Substitutions in a nanobody directed at an actinomycete RidA family protein

The target was a RidA family protein from Actinomycetes, possibly a single domain of it: MTTDFSHPAGLLDQKDYWPVAVGTGSRVVTLAGQVGVSAAGAVEAADLAGQIHSALRNVATGVRGAGGDVHDIARLTFYVVGWTPDLAEVLFEGVARAQAGEGYPSPMPPLTLIGVQALWSPELLVEIEAIAVLD

The starting binder was this nanobody (VHH), numbered sequentially along the chain rather than by an antibody scheme: QVQLVESGGGLVQAEGSLRLSCLVSGDYPSYAAKGWYRQAPGKQREFVARIYGSDTTEYADSVRGRFTISKDNSKKTLYLQMGSLQPEDTAVYYCRLIGGGDYWGQGTQVTVSS

Folding the sequences together gives this model.
């Protein structure tokens, strides 16, 4: 196991993701930001929850292609178009879809969410970066 | 502290029907994904059906059109209505809840005789 998650005393108790990950290994995997598109470039869902699931699937594909799996992910960053706190339930449904379908842990690895004005094209609602550590 | 308890399994003849229930106790988020999986003797556990907080559903190809997943949030219960049962549906069926944790039930046996 190359990634150890923890919740050090003094950090806010967030139940949806771990605040700290320690990756142990000789290789760092970084991915280009993933959006909710198929390999052919077609947007796979119109809604945020579906696009989060699709983007997280693409992250899993990328890490797997590098020789790892989702449990090797030490860091996620979400860029969400037009973020407001009202979208939190939709966000976490998209995450739950990936946990159920792609094997992501619950709680998730450390993650940051940032609201953005726009992404590369107007139908895209989310972009996700990942860092993994492999042996 | 979430616990899942399956019920409704049993012996049924081919082409028969059966309804599984999964009672979920404890606190869990509304967005958690809820699903059914099954494991036949000597095989790996496989996905059967899933329902999300939005009520969107997914089915394995082998059960699409024959099985229906549903939930009753007021009773904290997940259901699997199984129709047109065949001997290859024989397995231990497990319910799962993931989101705010990853929880499994202990399973209920379904046996379909020909």
């Amino acid at each position: 196991m190359t990634t150890d998650f923890s919740h050090p005393a003094g950090l806010l108790d967030q139940k949806d993701y771990w605040p700290v990950a320690v990756g142990t290994g000789s290789r760092v995997v970084t991915l280009a930001g993933q959006v909710g598109v198929s390999a052919a470039g077609a947007v796979e869902a119109a809604d945020l929850a579906g696009q989060i699931h699709s983007a997280l699937r693409n992250v899993a594909t990328g890490v797997r292609g590098a020789g790892g799996d989702v449990h090797d992910i030490a860091r996620l960053t979400f860029y969400v178009v037009g973020w407001t706190p009202d979208l939190a339930e939709v966000l976490f449904e998209g995450v739950a879809r990936a946990q159920a379908g792609e094997g992501y842990p619950s709680p998730m690895p450390p993650l940051t969410l940032i609201g953005v004005q726009a992404l590369w094209s107007p139908e895209l609602l989310v972009e996700i970066e990942a860092i993994a550590v492999l042996d | 502290q979430v616990q899942l308890v399956e019920s409704g399994g049993g012996l049924v003849q081919a082409e028969g029907s059966l309804r599984l229930s999964c009672l979920v106790s404890g606190d869990y988020p509304s967005y958690a994904a809820k699903g059914w999986y099954r494991q036949a003797p000597g095989k790996q556990r496989e996905f059967v059906a899933r329902i999300y907080g939005s009520d969107t559903t997914e089915y394995a190809d082998s059960v699409r059109g024959r099985f229906t997943i549903s939930k009753d949030n007021s009773k904290k219960t997940l259901y699997l209505q199984m129709g047109s049962l065949q001997p290859e549906d024989t397995a231990v069926y497990y319910c799962r809840l993931i989101g705010g944790g990853d929880y499994w039930g202990q399973g209920t046996q379904v046996t379909v005789s020909s």

All structures and effects described here came from a structural model and are plausible predictions that no experiment has checked.

Design 1. The first substitutions were G53->I/G99->R. The binder's G53, in CDR2, had only grazed target E93, and its G99, in CDR3, had lain lightly against target Q99 and S106. Predicted affinity fell sharply, and the starting design remained the running best. The model could not place the variant reliably on the target. Glycine takes up little room and allows unusual backbone angles, so a large side chain may have crowded or distorted either loop, though the two effects could not be separated.

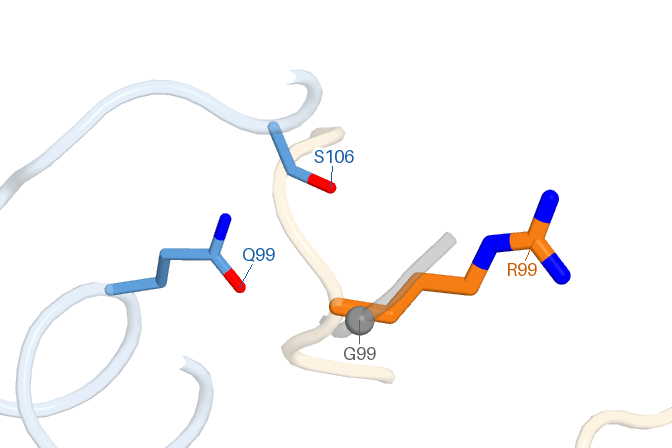
G99->R beside target Q99 and S106, with the variant laid onto the earlier design's pose, the old side chain in gray, the new one in orange and target residues in blue. In every panel, a dashed line is a polar contact in that particular model; the description keeps to bonds found in a majority of the models.

Design 2. In R50->V/G99->V, valine replaced both the CDR3 glycine that brushed target Q99 and S106 and a CDR2 arginine that had rested against target A100 and hydrogen-bonded to its backbone. The pair underperformed the running best in silico and was dropped. V50 only skimmed target A100, and V99 only skimmed target S106. Elsewhere, binder S30 lost its hydrogen bond to target E89, binder Y31 its packing against target E93, and binder I98 its packing against target S106. Losses this scattered suggested that the binder had shifted, although either valine could have been responsible.

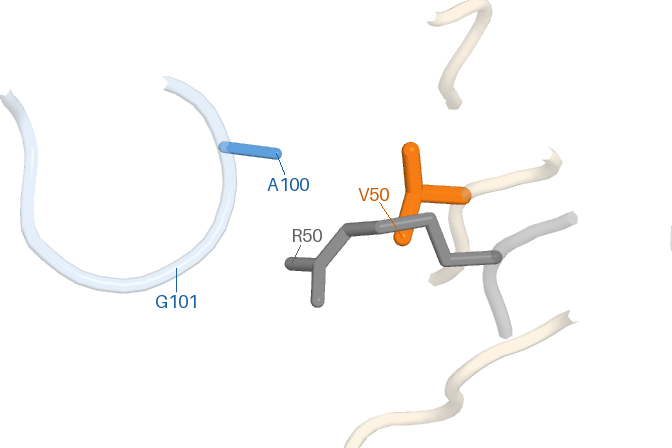
R50->V with target A100 and G101.

Design 3. G53->S added a small polar side chain where the binder's glycine had made glancing contact with target E93. Computed binding went down, so the glycine stayed. S53 did form a hydrogen bond to target E93, but binder Y31 no longer packed against that glutamate. The new bond apparently did not repay the disturbance, perhaps because binder S54 already supplied E93 with hydrogen bonds.

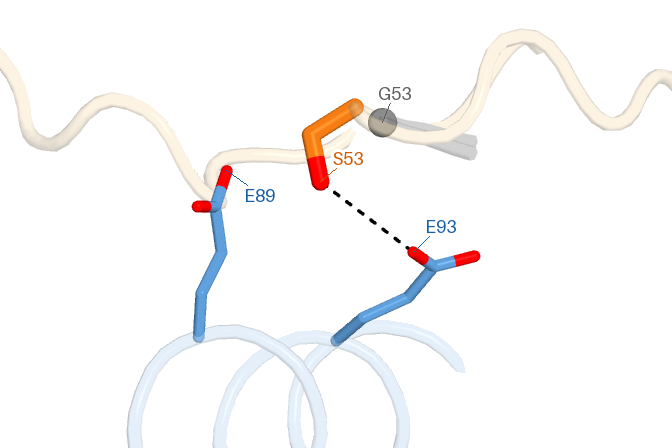
G53->S with target E89 and E93.

Design 4. G101->N altered a CDR3 glycine whose backbone had hydrogen-bonded to S106, in a target loop. The substitution was predicted to be very harmful and was not kept. No dependable binding pose emerged. Asparagine can make hydrogen bonds of its own, but the original bond came from the main chain, and it probably relied on the close approach or the backbone shape that glycine permits.

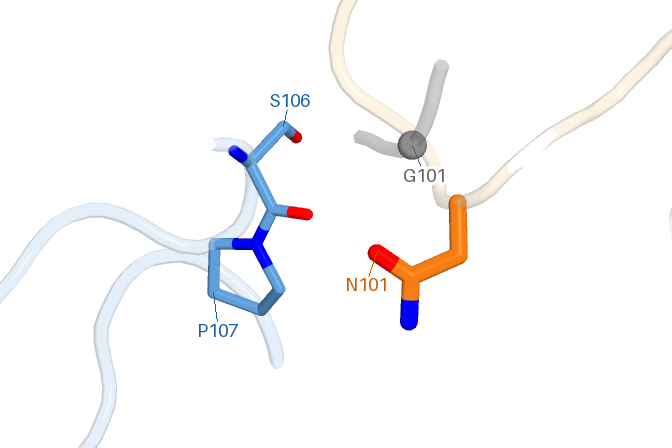
G101->N with target S106 and P107.

Design 5. Y52->Q/G101->D changed two loops at once. The binder's Y52, in CDR2, had lain against E93 and R97 in a helical part of the target, while its G101 had made the backbone bond to target S106. This design ranked far lower than the running best and was discarded. Its position on the target was uncertain. Losing the glycine might have been enough, given design 4, so the cost of trading the flat aromatic ring for glutamine remained unknown.

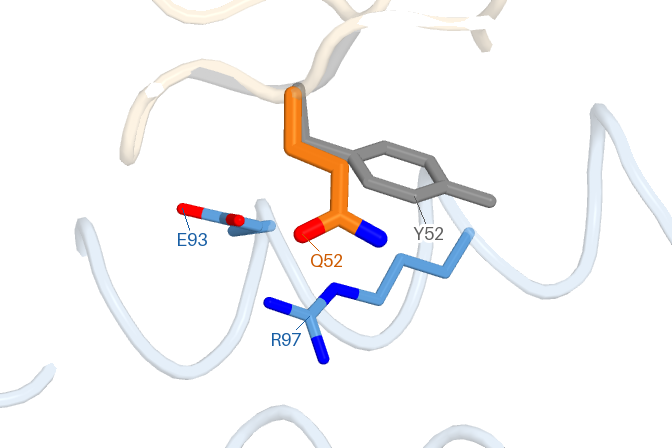
Y52->Q with target E93 and R97, the variant laid onto the earlier design's pose.

Design 6. R50->T shortened the binder arginine that had packed against target A100 and donated a hydrogen bond to its backbone. Predicted affinity rose, and this design became the running best. T50 made no consistent contact with the target, so the contacts did not explain the gain. They did suggest that the arginine's hydrogen bond was dispensable.

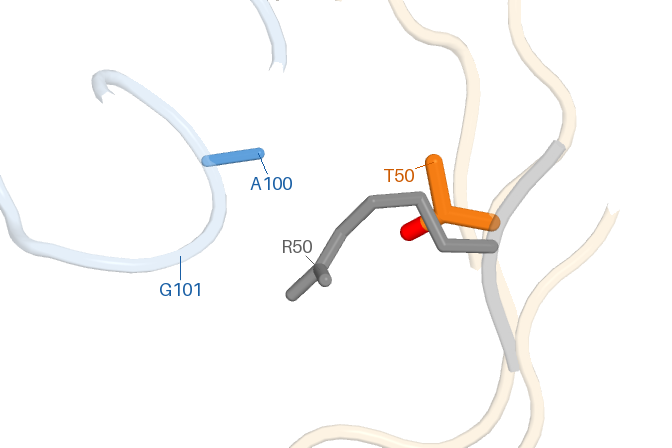
R50->T with target A100 and G101.

Design 7. On the T50 background, S54->T added a methyl group to a CDR2 serine that had hydrogen-bonded to target E93 through both its side chain and its backbone. The variant ranked lower, leaving design 6 as the running best. T54 kept a hydrogen bond to E93 and packed against it, but the backbone bond was gone. Binder Y31 gained packing against target D16 and lost it against target E93. The branched side chain seemed to have reseated the loops, an exchange that did not pay in this setting.

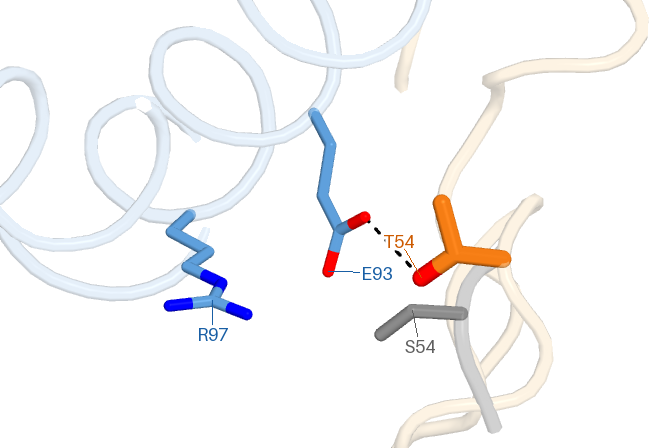
S54->T with target E93 and R97.

Design 8. Next came Y52->I/I98->R. The binder's tyrosine had covered target E93 and R97, and its CDR3 isoleucine had nestled against target Q99, A100 and S106. Computed binding dropped steeply, and neither substitution was carried forward. The model found no convincing arrangement for the complex. Isoleucine lacks the broad face of tyrosine, and a long, charged arginine may have fitted poorly on the uncharged patch around target A100, but the blame could not be assigned to one of them.

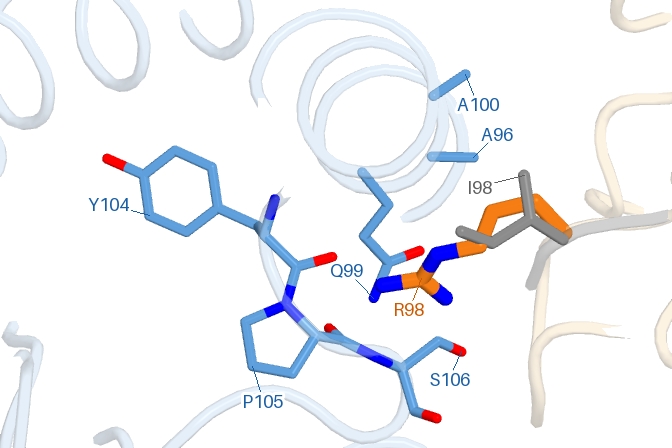
I98->R with target A96, Q99, A100, Y104, P105 and S106, the variant laid onto the earlier design's pose.

Design 9. Y31->K replaced a CDR1 tyrosine that had hydrogen-bonded to target D16 and packed against target F92 and E93. The lysine was predicted to be harmful and was set aside. K31 retained only the contact with F92, forming no salt bridge with either acidic residue. Binder Y52 picked up target A96, but binder S30 lost its bond to target E89 and binder I98 its packing against target S106. A flexible chain probably made a poor stand-in for the ring, even with negative charges nearby.

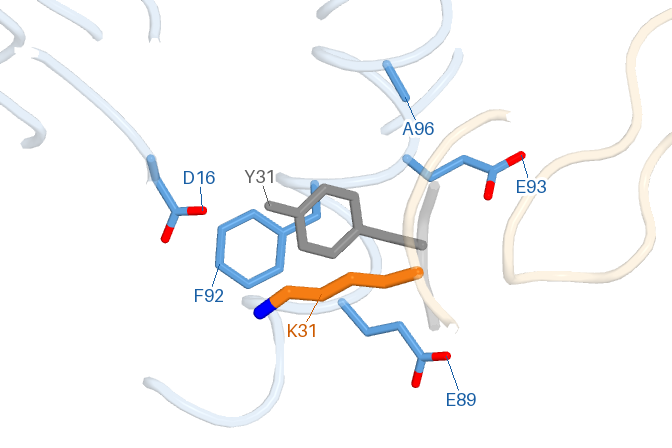
Y31->K with target D16, E89, F92, E93 and A96.

Design 10. Y31->V put a small hydrophobic residue in place of the same binder tyrosine, which had spanned target D16, F92 and E93. It underperformed the running best by a wide margin in silico, and Y31 was retained. V31 packed against target E89 and F92 but lacked the contacts with D16 and E93, and binder S30 again lost its bond to E89. Both replacements had touched F92, which implied that this contact alone was insufficient and that the size and shape of tyrosine mattered.

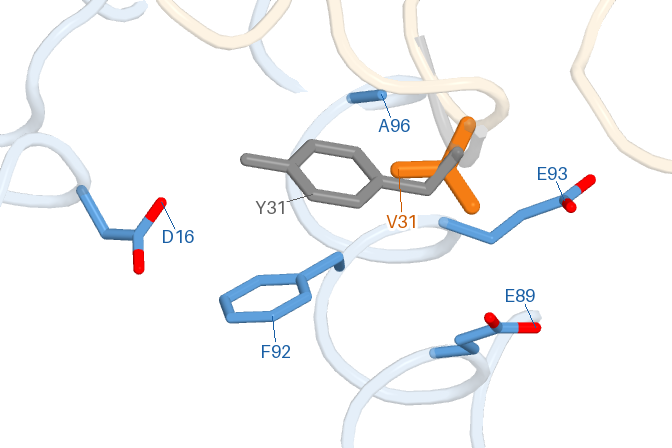
Y31->V with target D16, E89, F92, E93 and A96.

Design 11. S54->T/I98->L combined two conservative substitutions, at the binder serine that had bonded to target E93 and the binder isoleucine that had touched target Q99, A100 and S106. Computed binding went up, and both joined T50 in the new running best. T54 hydrogen-bonded to E93 and now packed against target E89 and V90, while L98 held Q99 and A100 but not S106. Binder Y31, Y52 and T56 gained packing against target D16, A96 and E93, respectively. The bond from binder S30 to E89 and the packing of Y31 against E93 were lost. Since S54->T alone had ranked lower on the same background, leucine probably made the difference, either by itself or by letting the threonine settle differently along the helix.

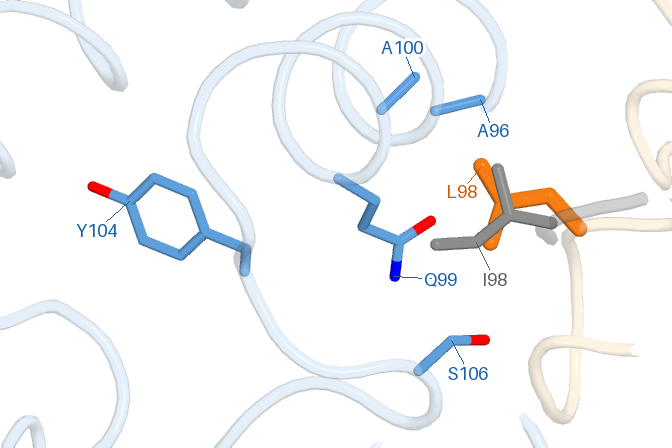
I98->L with target A96, Q99, A100, Y104 and S106.

Design 12. P29->R/T50->R introduced an arginine in CDR1 and restored the original one in CDR2. Neither the binder's P29 nor its T50 had been in regular contact with the target. The pair was predicted to be helpful and became the running best. R29 came only into faint contact with target K15, and R50 with target A100, without its earlier hydrogen bond. These contacts were too slight to account for the gain. Removing proline may have freed CDR1 to adjust, but neither substitution was tested alone on this background.

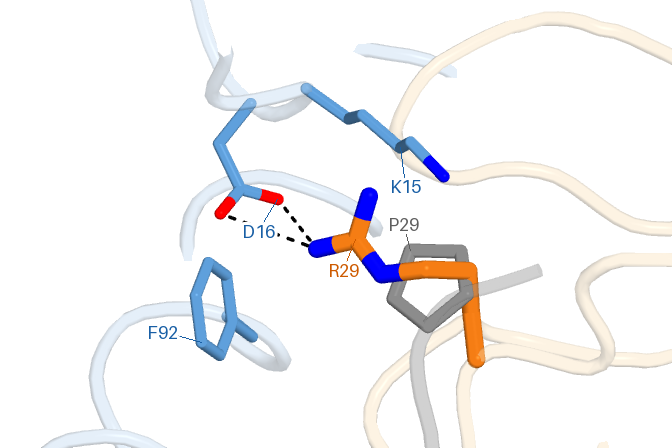
P29->R with target K15, D16 and F92.

Design 13. E58->D/G101->N shortened a CDR2 glutamate that had just reached target R97 and replaced the CDR3 glycine whose backbone bonded to target S106. Predicted affinity fell a long way, and design 12 stayed the running best. The variant had no trustworthy pose. G101->N had done the same on its own in design 4, making it the likelier cause and leaving the effect of the aspartate unresolved.

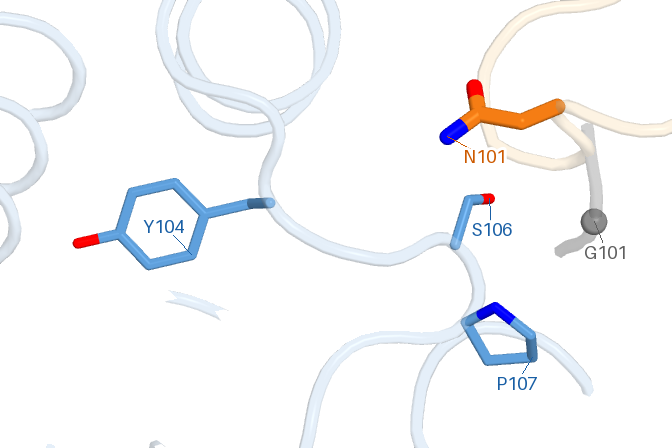
G101->N with target Y104, S106 and P107, the variant laid onto the earlier design's pose.

Design 14. L98->Q swapped the binder leucine lying against target Q99 and A100 for a polar residue of similar size. The design ranked much lower, so leucine was kept. Q98 made only tenuous contact with target Q99, A100 and S106. This single substitution pointed to a need for nonpolar packing, presumably because an amide gains little by leaving water to sit beside an alanine methyl group.

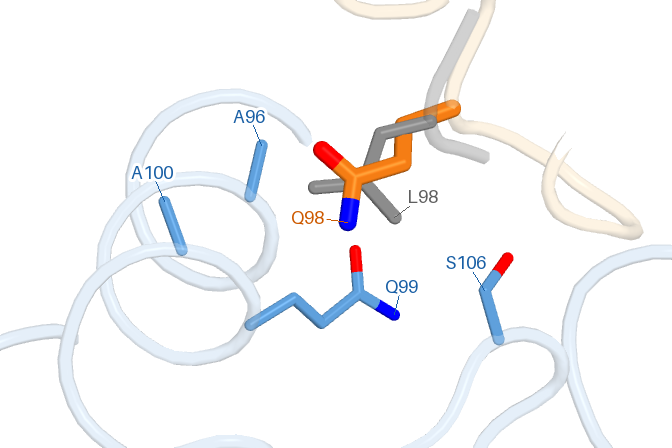
L98->Q with target A96, Q99, A100 and S106.

Design 15. R29->G/L98->P removed the binder arginine that had skimmed target K15 and put proline in place of the binder leucine that had packed against target Q99 and A100. Computed binding went down drastically, and the running best was unchanged. The model could not settle on a binding mode. Proline would have both shortened the side chain and constrained the CDR3 backbone, although a looser CDR1 could also have contributed.

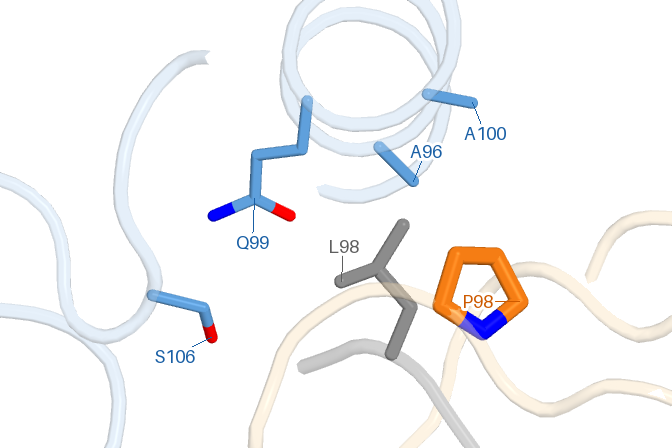
L98->P with target A96, Q99, A100 and S106.

The best design overall was design 12, which differed from the start by P29->R/S54->T/I98->L, ranked far higher than it in silico and had a confidently modelled interface: QVQLVESGGGLVQAEGSLRLSCLVSGDYRSYAAKGWYRQAPGKQREFVARIYGTDTTEYADSVRGRFTISKDNSKKTLYLQMGSLQPEDTAVYYCRLLGGGDYWGQGTQVTVSS

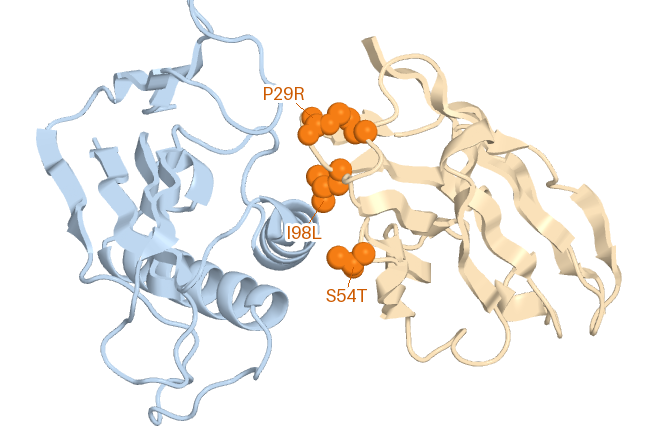
The whole final complex, with the target in pale blue, the binder in pale orange and the side chains that differ from the start as orange spheres.

The predictions favored a binder that covered the target's helical surface from E89 to A100 and held the loop at S106 through its backbone. In the final model, binder Y31 rested on target F92, binder Y52 lay across target E93, A96 and R97, and binder L98 met target Q99 and A100. These sites appeared to want a tyrosine at 31 and a nonpolar aliphatic side chain at 98; the case for an aromatic at 52 was weaker, as it was only changed in pairs. Small hydroxyl side chains suited target E93: binder T54 and T56 both hydrogen-bonded to it and packed against it, with T54 also reaching target E89 and V90, though threonine at 54 was favored only alongside L98. Binder G99, G100 and G101 all made backbone hydrogen bonds to target S106, and binder D27 formed a salt bridge with target K15. Binder position 50 showed no consistent preference.

The predictions argued against adding side chains to the binder's glycines, most clearly at 101 and also at 53, against lysine or valine at 31, and against a polar residue at 98. They favored keeping the close fit of the loops over adding an isolated hydrogen bond or charge.